Researcher: The target is a DUF493 domain-containing protein from Cytophagales: MSDNFEAFKKKLDDQHDWPTDYLFKFIVPKSRETEVCDFLPKQKIKIKESKKGNYVSVSAMIEMNSSEEVMGIYEKAHKIEGLIAL

The starting nanobody, numbered sequentially along the chain: EVQLVESGGGLVQPGGSLRLSCAASGRQLSNYNLGWFRQAPGQEREFVALINWSNGKDDYSDSAKGRFTISRDNAKNTVYLQMNSLKPEDTGVYFCAAVDEELKWAFYWGQGTQVTVSS

Co-folded model of the target and the binder:
């Protein structure tokens, strides 16, 4: 576990009063954007494509109950090769 | 704590070149891919290029391949983006970012530098 995991968790707790709506934003390889549905509700996902890009922007506004819950989403997201969380 | 400061943006004619710099300060840069994202007015921030700080492995968006080159100078804690054959479509604010290798999260961002490609 990187030092940034704990720093990120502390930053989340400092900046948010749980529960709250949290905006997830991901840059995802074009062939893999549907994998985000494995851990975020499909009806809350917005996808923006570029004409010539090999990546798409995926966003979702989700109510989160804790920083641990947010971190859990990021842990699942990082398993998608090439994904970048914004 | 990583701080990123971009420079090198400006106005250039189509077909021209610019070199962007991103000065990084902080510890544990070896935990990051550093790179560039851009945002045109009214558009989402889009990926341009990344470079692994430790091993120098790079990756490019399709729109950047063949025209842009990312590089790093570990001694100066600086990442560069050489942009050649610039097109009006490349216009936007270019942000430097530090993306955590493990979390795949763009954990730190610079303030951005404006690039305008116009005749």
């Amino acid at each position: 576990m990187s030092d940034n995991f704990e720093a990120f968790k502390k930053k989340l707790d400092d900046q948010h009063d749980w529960p709250t709506d949290y905006l997830f934003k991901f840059i995802v390889p074009k062939s893999r954007e549907t994998e985000v549905c494995d851990f975020l509700p499909k009806q809350k996902i917005k996808i923006k494509e570029s004409k010539k890009g090999n990546y798409v922007s995926v966003s979702a506004m989700i109510e989160m109950n804790s920083s641990e819950e947010v971190m859990g989403i990021y842990e699942k997201a990082h398993k998608i090769e090439g994904l970048i969380a914004l | 704590e990583v701080q990123l400061v971009e420079s090198g943006g400006g106005l250039v004619q189509p077909g021209g070149s610019l070199r962007l710099s991103c000065a990084a300060s902080g510890r544990q840069l070896s935990n990051y891919n550093l790179g560039w994202f851009r945002q045109a007015p009214g558009q989402e921030r889009e990926f341009v290029a990344l470079i692994n700080w430790s091993n120098g492995k790079d990756d490019y968006s399709d729109s950047a391949k063949g025209r842009f080159t990312i590089s790093r100078d570990n001694a100066k804690n600086t990442v560069y983006l050489q942009m050649n054959s610039l097109k009006p479509e490349d216009t936007g604010v270019y942000f430097c970012a530090a993306v955590d290798e493990e979390l795949k999260w763009a954990f730190y961002w610079g303030q951005g530098t404006q690039v305008t490609v116009s005749s």

Modeller: Every structure and binding outcome here is computed, not measured.

Researcher: The first mutant is K104F/W105M, in CDR3. K104 rests against target H78 and pairs backbone to backbone with target A85, while W105 contacts target F8, Y74 and A85. What happens?

Modeller: Computed binding is essentially unchanged, so the starting design remains the baseline. Both replacements keep those contacts, and binder E89 now touches target K52. Backbone pairing needs no particular side chain, which may explain the tolerance at 104.

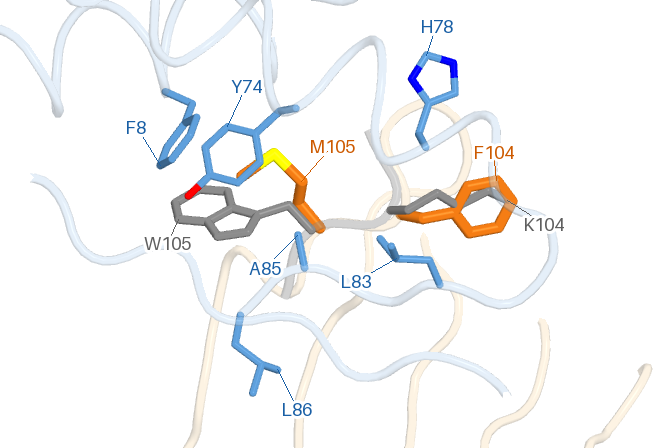
K104F/W105M near target F8, Y74 and H78, with old side chains gray, new ones orange and target residues blue. These views use one predicted model apiece and draw its polar contacts as dashes; the text goes by what most predictions agree on, which may be fewer bonds.

Researcher: What about Y32F/K104Q/Y108K? Y32 in CDR1 hydrogen-bonds to target N4, K104 lies on target H78, and Y108 in CDR3 has no lasting contact.

Modeller: It is predicted to bind worse. No reliable pose emerges, so the responsible mutation is unclear.

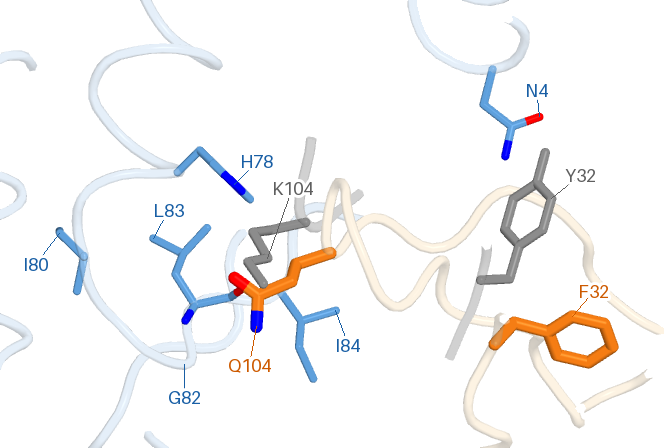
Y32F and K104Q with target N4 and H78.

Researcher: Q28S/K104R changes a CDR1 residue with no stable contact and the lysine beside target H78.

Modeller: The pair is predicted to be tolerated, without gain, and the baseline stays. S28 remains uninvolved, and framework F37 picks up target I27. R104 keeps lysine's contacts, as might be expected of another long, positive side chain.

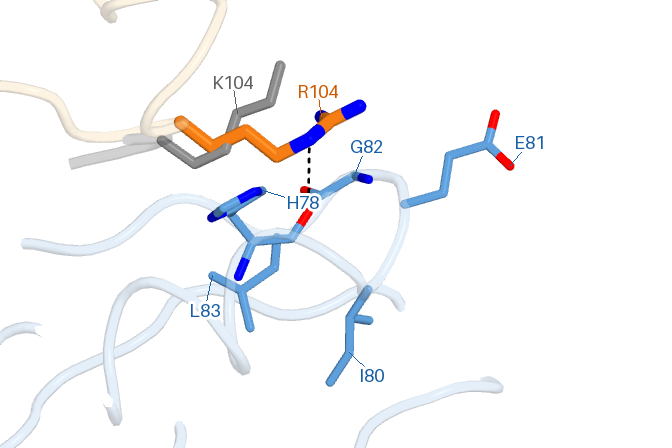
K104R beside target H78 and L83.

Researcher: And L50Y/K104S/A106I? L50 in CDR2 grazes target I84, while K104 and A106 both pair with the backbone of target A85.

Modeller: Computed binding goes down sharply, and the nanobody has no dependable placement. The added bulk at 50 or 106 could crowd the interface, but neither is changed alone.

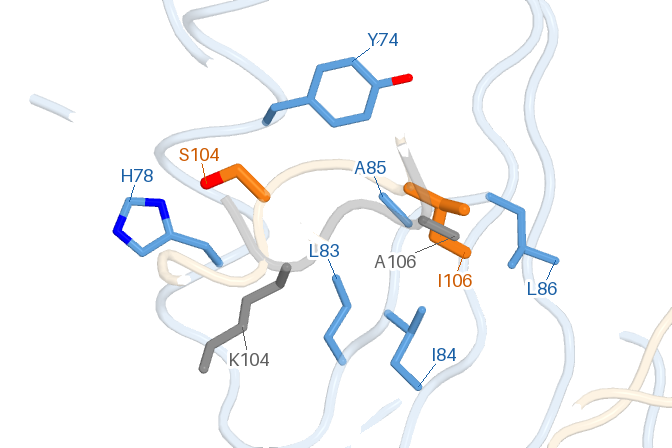
K104S and A106I overlaid on the baseline pose, near target H78 and A85.

Researcher: Next is E102R/K104M. E102 in CDR3 only brushes target M1, S2 and H78, the histidine that K104 leans on.

Modeller: The modelled interaction gets stronger, and this becomes the baseline. R102 forms a hydrogen bond involving backbone with target H78, and M104 keeps lysine's contacts. Binder F37 gains target I27 and L86, and binder D100 gains target F8, while binder F107 leaves target N4. The new bond may anchor the loop, though the mutations share the credit.

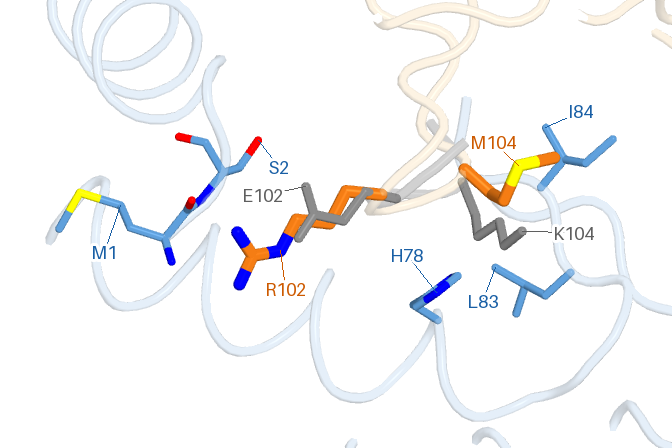
E102R and K104M around target S2 and H78.

Researcher: How does L50E/R102T/F107Y fare? L50 skims target I84, and R102 bonds to target H78. F107 in CDR3 now contacts target F8 and K11, with a backbone hydrogen bond to the latter.

Modeller: It is predicted to be very damaging, with no trustworthy pose. A charge near the hydrophobic target I84 could be costly, but the other mutations may contribute.

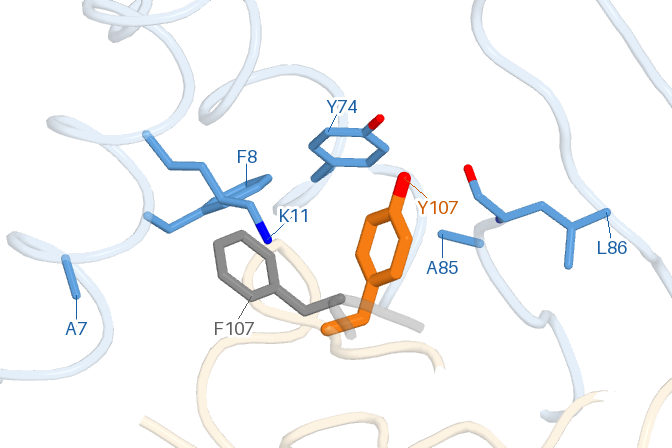
F107Y near target F8 and K11.

Researcher: N31S/A106E alters N31 in CDR1, which is just touching target N4, and A106, which is paired with target A85.

Modeller: This is predicted to destabilize the complex greatly. The pose is uncertain, but a carboxylate might suit the nonpolar surroundings of target A85 poorly.

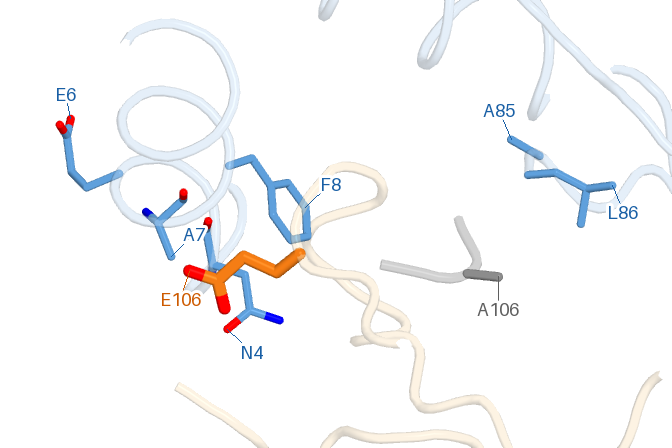
A106E overlaid on the baseline pose, near target F8, A85 and L86.

Researcher: Consider L50F/D100E/R102Y. D100 in CDR3 hydrogen-bonds to target N4 and touches target F8, L50 grazes target I84, and R102 bonds to target H78.

Modeller: Computed binding drops a long way, and no convincing complex forms. All three side chains change shape, so no single cause stands out.

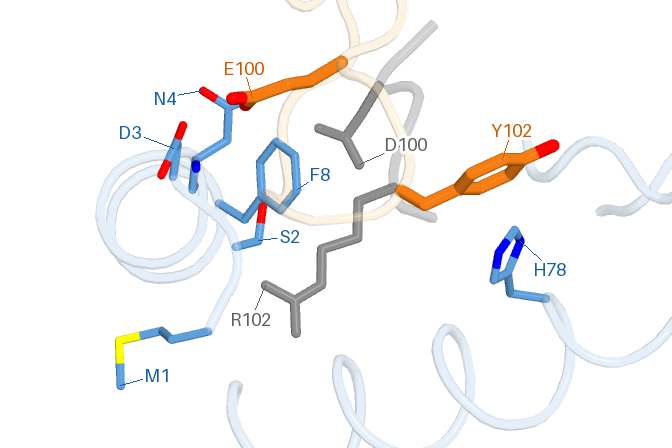
D100E and R102Y overlaid on the baseline pose, near target N4, F8 and H78.

Researcher: Y32H/R102P replaces the residues that hydrogen-bond to target N4 and H78, respectively. What follows?

Modeller: The mutant is predicted to bind much worse, with its placement unresolved. Proline restricts the backbone and lacks an amide hydrogen, so it may disturb CDR3, although H32 could also matter.

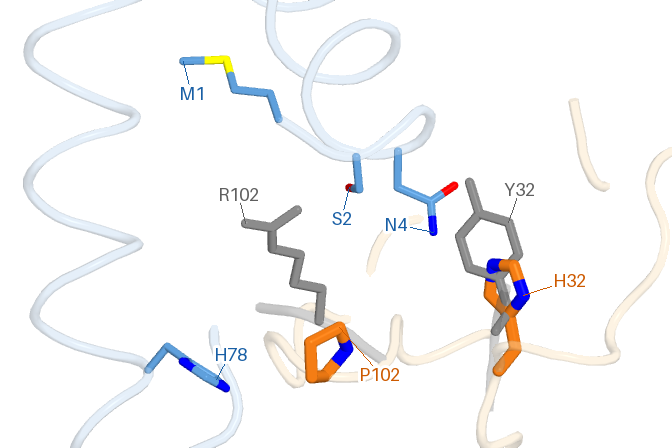
Y32H and R102P with target N4 and H78.

Researcher: And D100V/R102K/W105H? D100 bonds to target N4 and R102 to target H78. W105 now lies among target F8, L12, M71, Y74 and A85.

Modeller: The modelled interaction gets far weaker. V100 touches target N4 without a hydrogen bond, K102 has no lasting contact, and the smaller H105 misses target L12 and M71. Binder D62, L103 and M104 also lose contacts with target N54, E75 and H78, respectively. Together, these losses suggest a loosened loop.

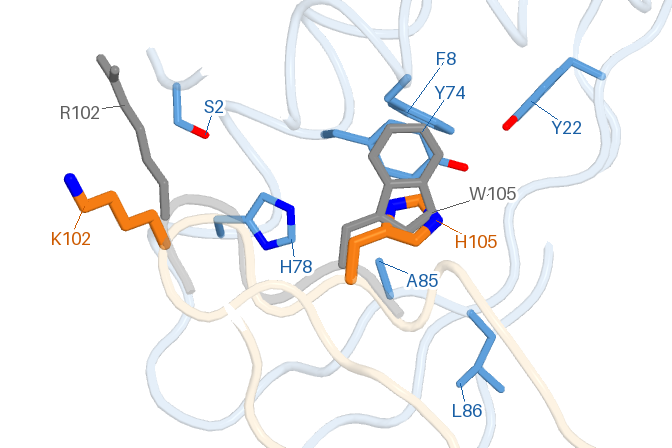
R102K and W105H near target F8, Y74 and H78.

Researcher: In Q28T/L103Y/A106F, Q28 is barely reaching target N4, L103 in CDR3 sits against target F8 and E75, and A106 pairs with target A85.

Modeller: Computed binding falls steeply, leaving no credible pose. The new aromatic rings may be too bulky for this stretch of CDR3.

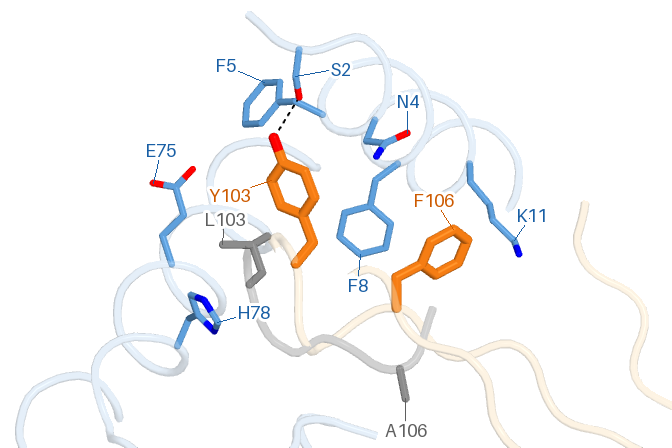
L103Y and A106F near target F5, F8 and E75.

Researcher: What of L50V/F107W/Y108V? L50 brushes target I84, F107 lies against target F8 and K11, and Y108 has no regular partner.

Modeller: The combination is predicted to be highly damaging. Tryptophan might not fit where phenylalanine does, but without a settled pose that is a guess.

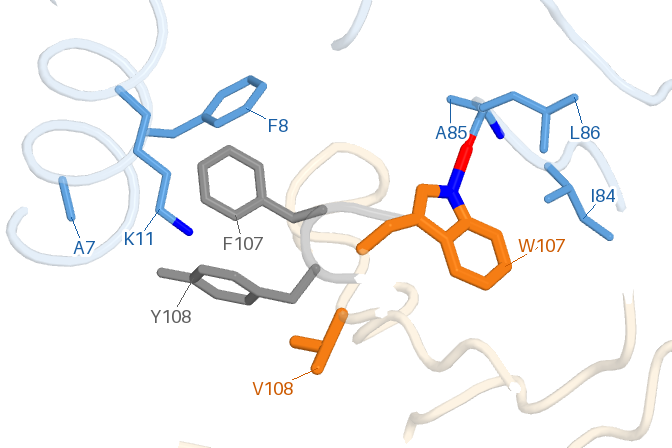
F107W and Y108V near target F8, K11 and L86.

Researcher: D100T/R102S/W105R changes the residues bonded to target N4 and H78, plus the tryptophan against target F8 and Y74.

Modeller: It is predicted to bind worse. T100 loses steady contact, while S102 keeps the backbone bond to target H78. R105 gives up target L12 and M71, but keeps F8, Y74 and A85, reaches L86 and hydrogen-bonds to Y74. Losing the contacts of binder D100 may be the cost.

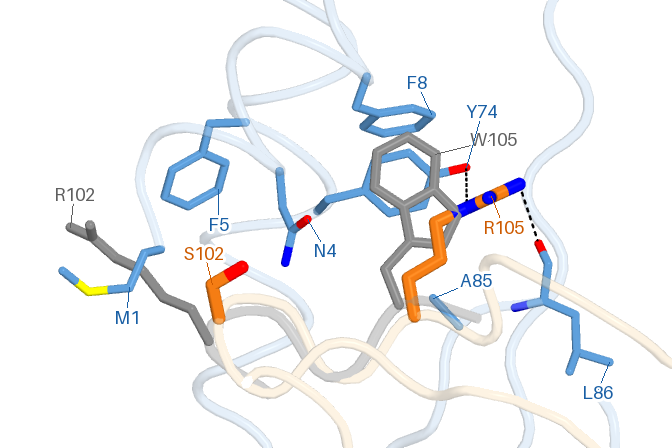
R102S and W105R near target F8, Y74 and L86.

Researcher: Then D100K/A106T/F107I, where D100 bonds to target N4, A106 pairs with target A85, and F107 contacts target F8 and K11?

Modeller: The modelled interaction weakens greatly, with no well-defined pose. Reversing the charge at 100 or removing the ring at 107 could contribute, as could a polar group at 106.

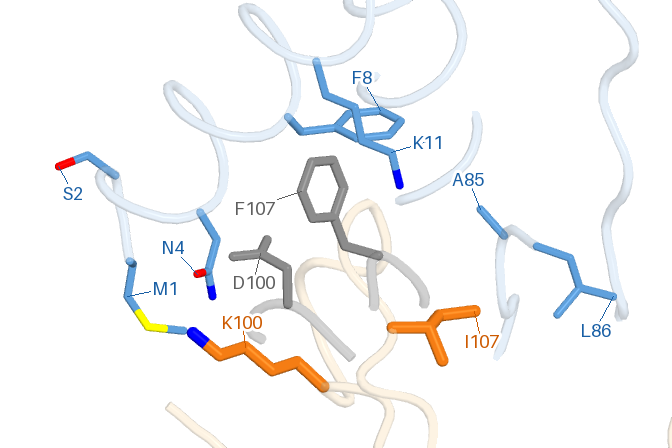
D100K and F107I near target N4, F8 and K11.

Researcher: How about K57R/W105R/A106V? Binder K57 in CDR2 has no stable contact, W105 occupies the patch around target F8 and Y74, and A106 pairs with target A85.

Modeller: Computed binding goes up substantially, making this the baseline. R57 stays uninvolved and V106 keeps the backbone pairing. R105 lies along target F8, Y74, A85 and L86, and hydrogen-bonds to target Y22, Y74 and the L86 backbone. In CDR1, R27 gains a salt bridge to target D3, and N31 and Y32 settle against target N4. Binder D100 and L103 lose target F8, and binder F107 loses target K11.

Arginine's long stem and polar tip plausibly suit this patch. However, W105R also appears in a mutant predicted to bind worse, so its accompanying mutations seem to matter.

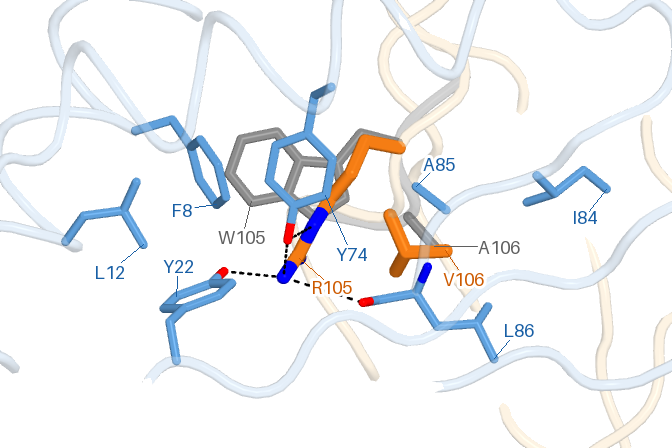
W105R and A106V near target Y22, Y74 and L86.

Researcher: And Y32F/E101D/M104S? Y32 touches and hydrogen-bonds to target N4, E101 in CDR3 grazes target H78, and M104 rests on that histidine while pairing with target A85.

Modeller: This is predicted to stabilize the complex further, and it becomes the baseline. F32 keeps contact without the hydrogen bond, and D101 still just brushes target H78. S104 retains the backbone pairing and hydrogen-bonds to target H78. Binder R27, D59 and D62 gain hydrogen bonds with target N4, Y55 and N54, respectively. Binder N31 loses target N4, and binder E44 no longer packs against target K48 and S57.

The serine's hydroxyl may help, though Y32F and K104S each occur in earlier mutants with weaker computed binding, so neither guarantees a gain.

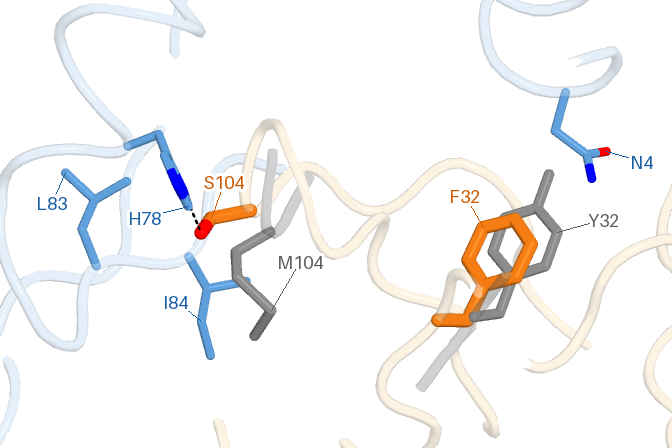
Y32F and M104S with target N4 and H78.

Researcher: Which design comes out best overall?

Modeller: That one, carrying Y32F/K57R/E101D/E102R/K104S/W105R/A106V. It has a confidently modelled interface and is predicted to bind far better than the start: EVQLVESGGGLVQPGGSLRLSCAASGRQLSNFNLGWFRQAPGQEREFVALINWSNGRDDYSDSAKGRFTISRDNAKNTVYLQMNSLKPEDTGVYFCAAVDDRLSRVFYWGQGTQVTVSS

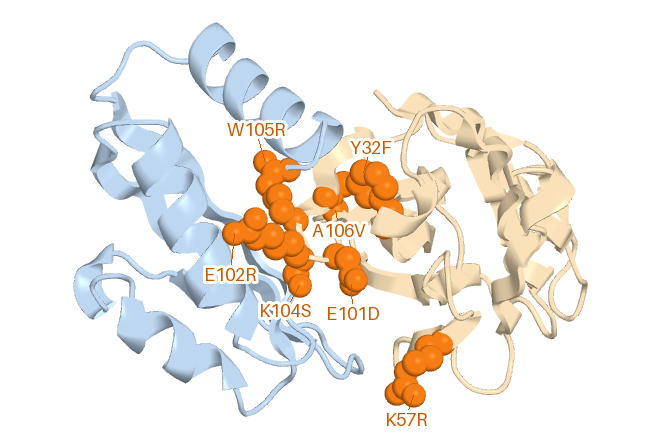
The final complex, with the target pale blue, the binder pale orange and changed side chains as orange spheres.

Researcher: What does this target want from a binder?

Modeller: The predictions favor a CDR3 whose backbone at 104 and 106 pairs with target A85. Position 104 accepts varied side chains, with serine adding a bond to target H78. Alanine or valine suits 106, and arginine at 105 offers both packing and hydrogen bonds around target Y74 and L86. Binder R102 holds target H78, while L103 and F107 supply hydrophobic contact with the target's helices.

Around that core, binder R27 meets target D3, and an aromatic residue at 32 meets target N4. The framework's F37, F47 and W109 cover target Y55, I84 and L86.

The predictions also favor keeping binder L50, D100 and F107, although L50 and D100 make no clear contact in the final design. They disfavor bulkier or polar residues at 106, and proline at 102. These cautions all come from combined mutations, so the blame on any one position remains an inference.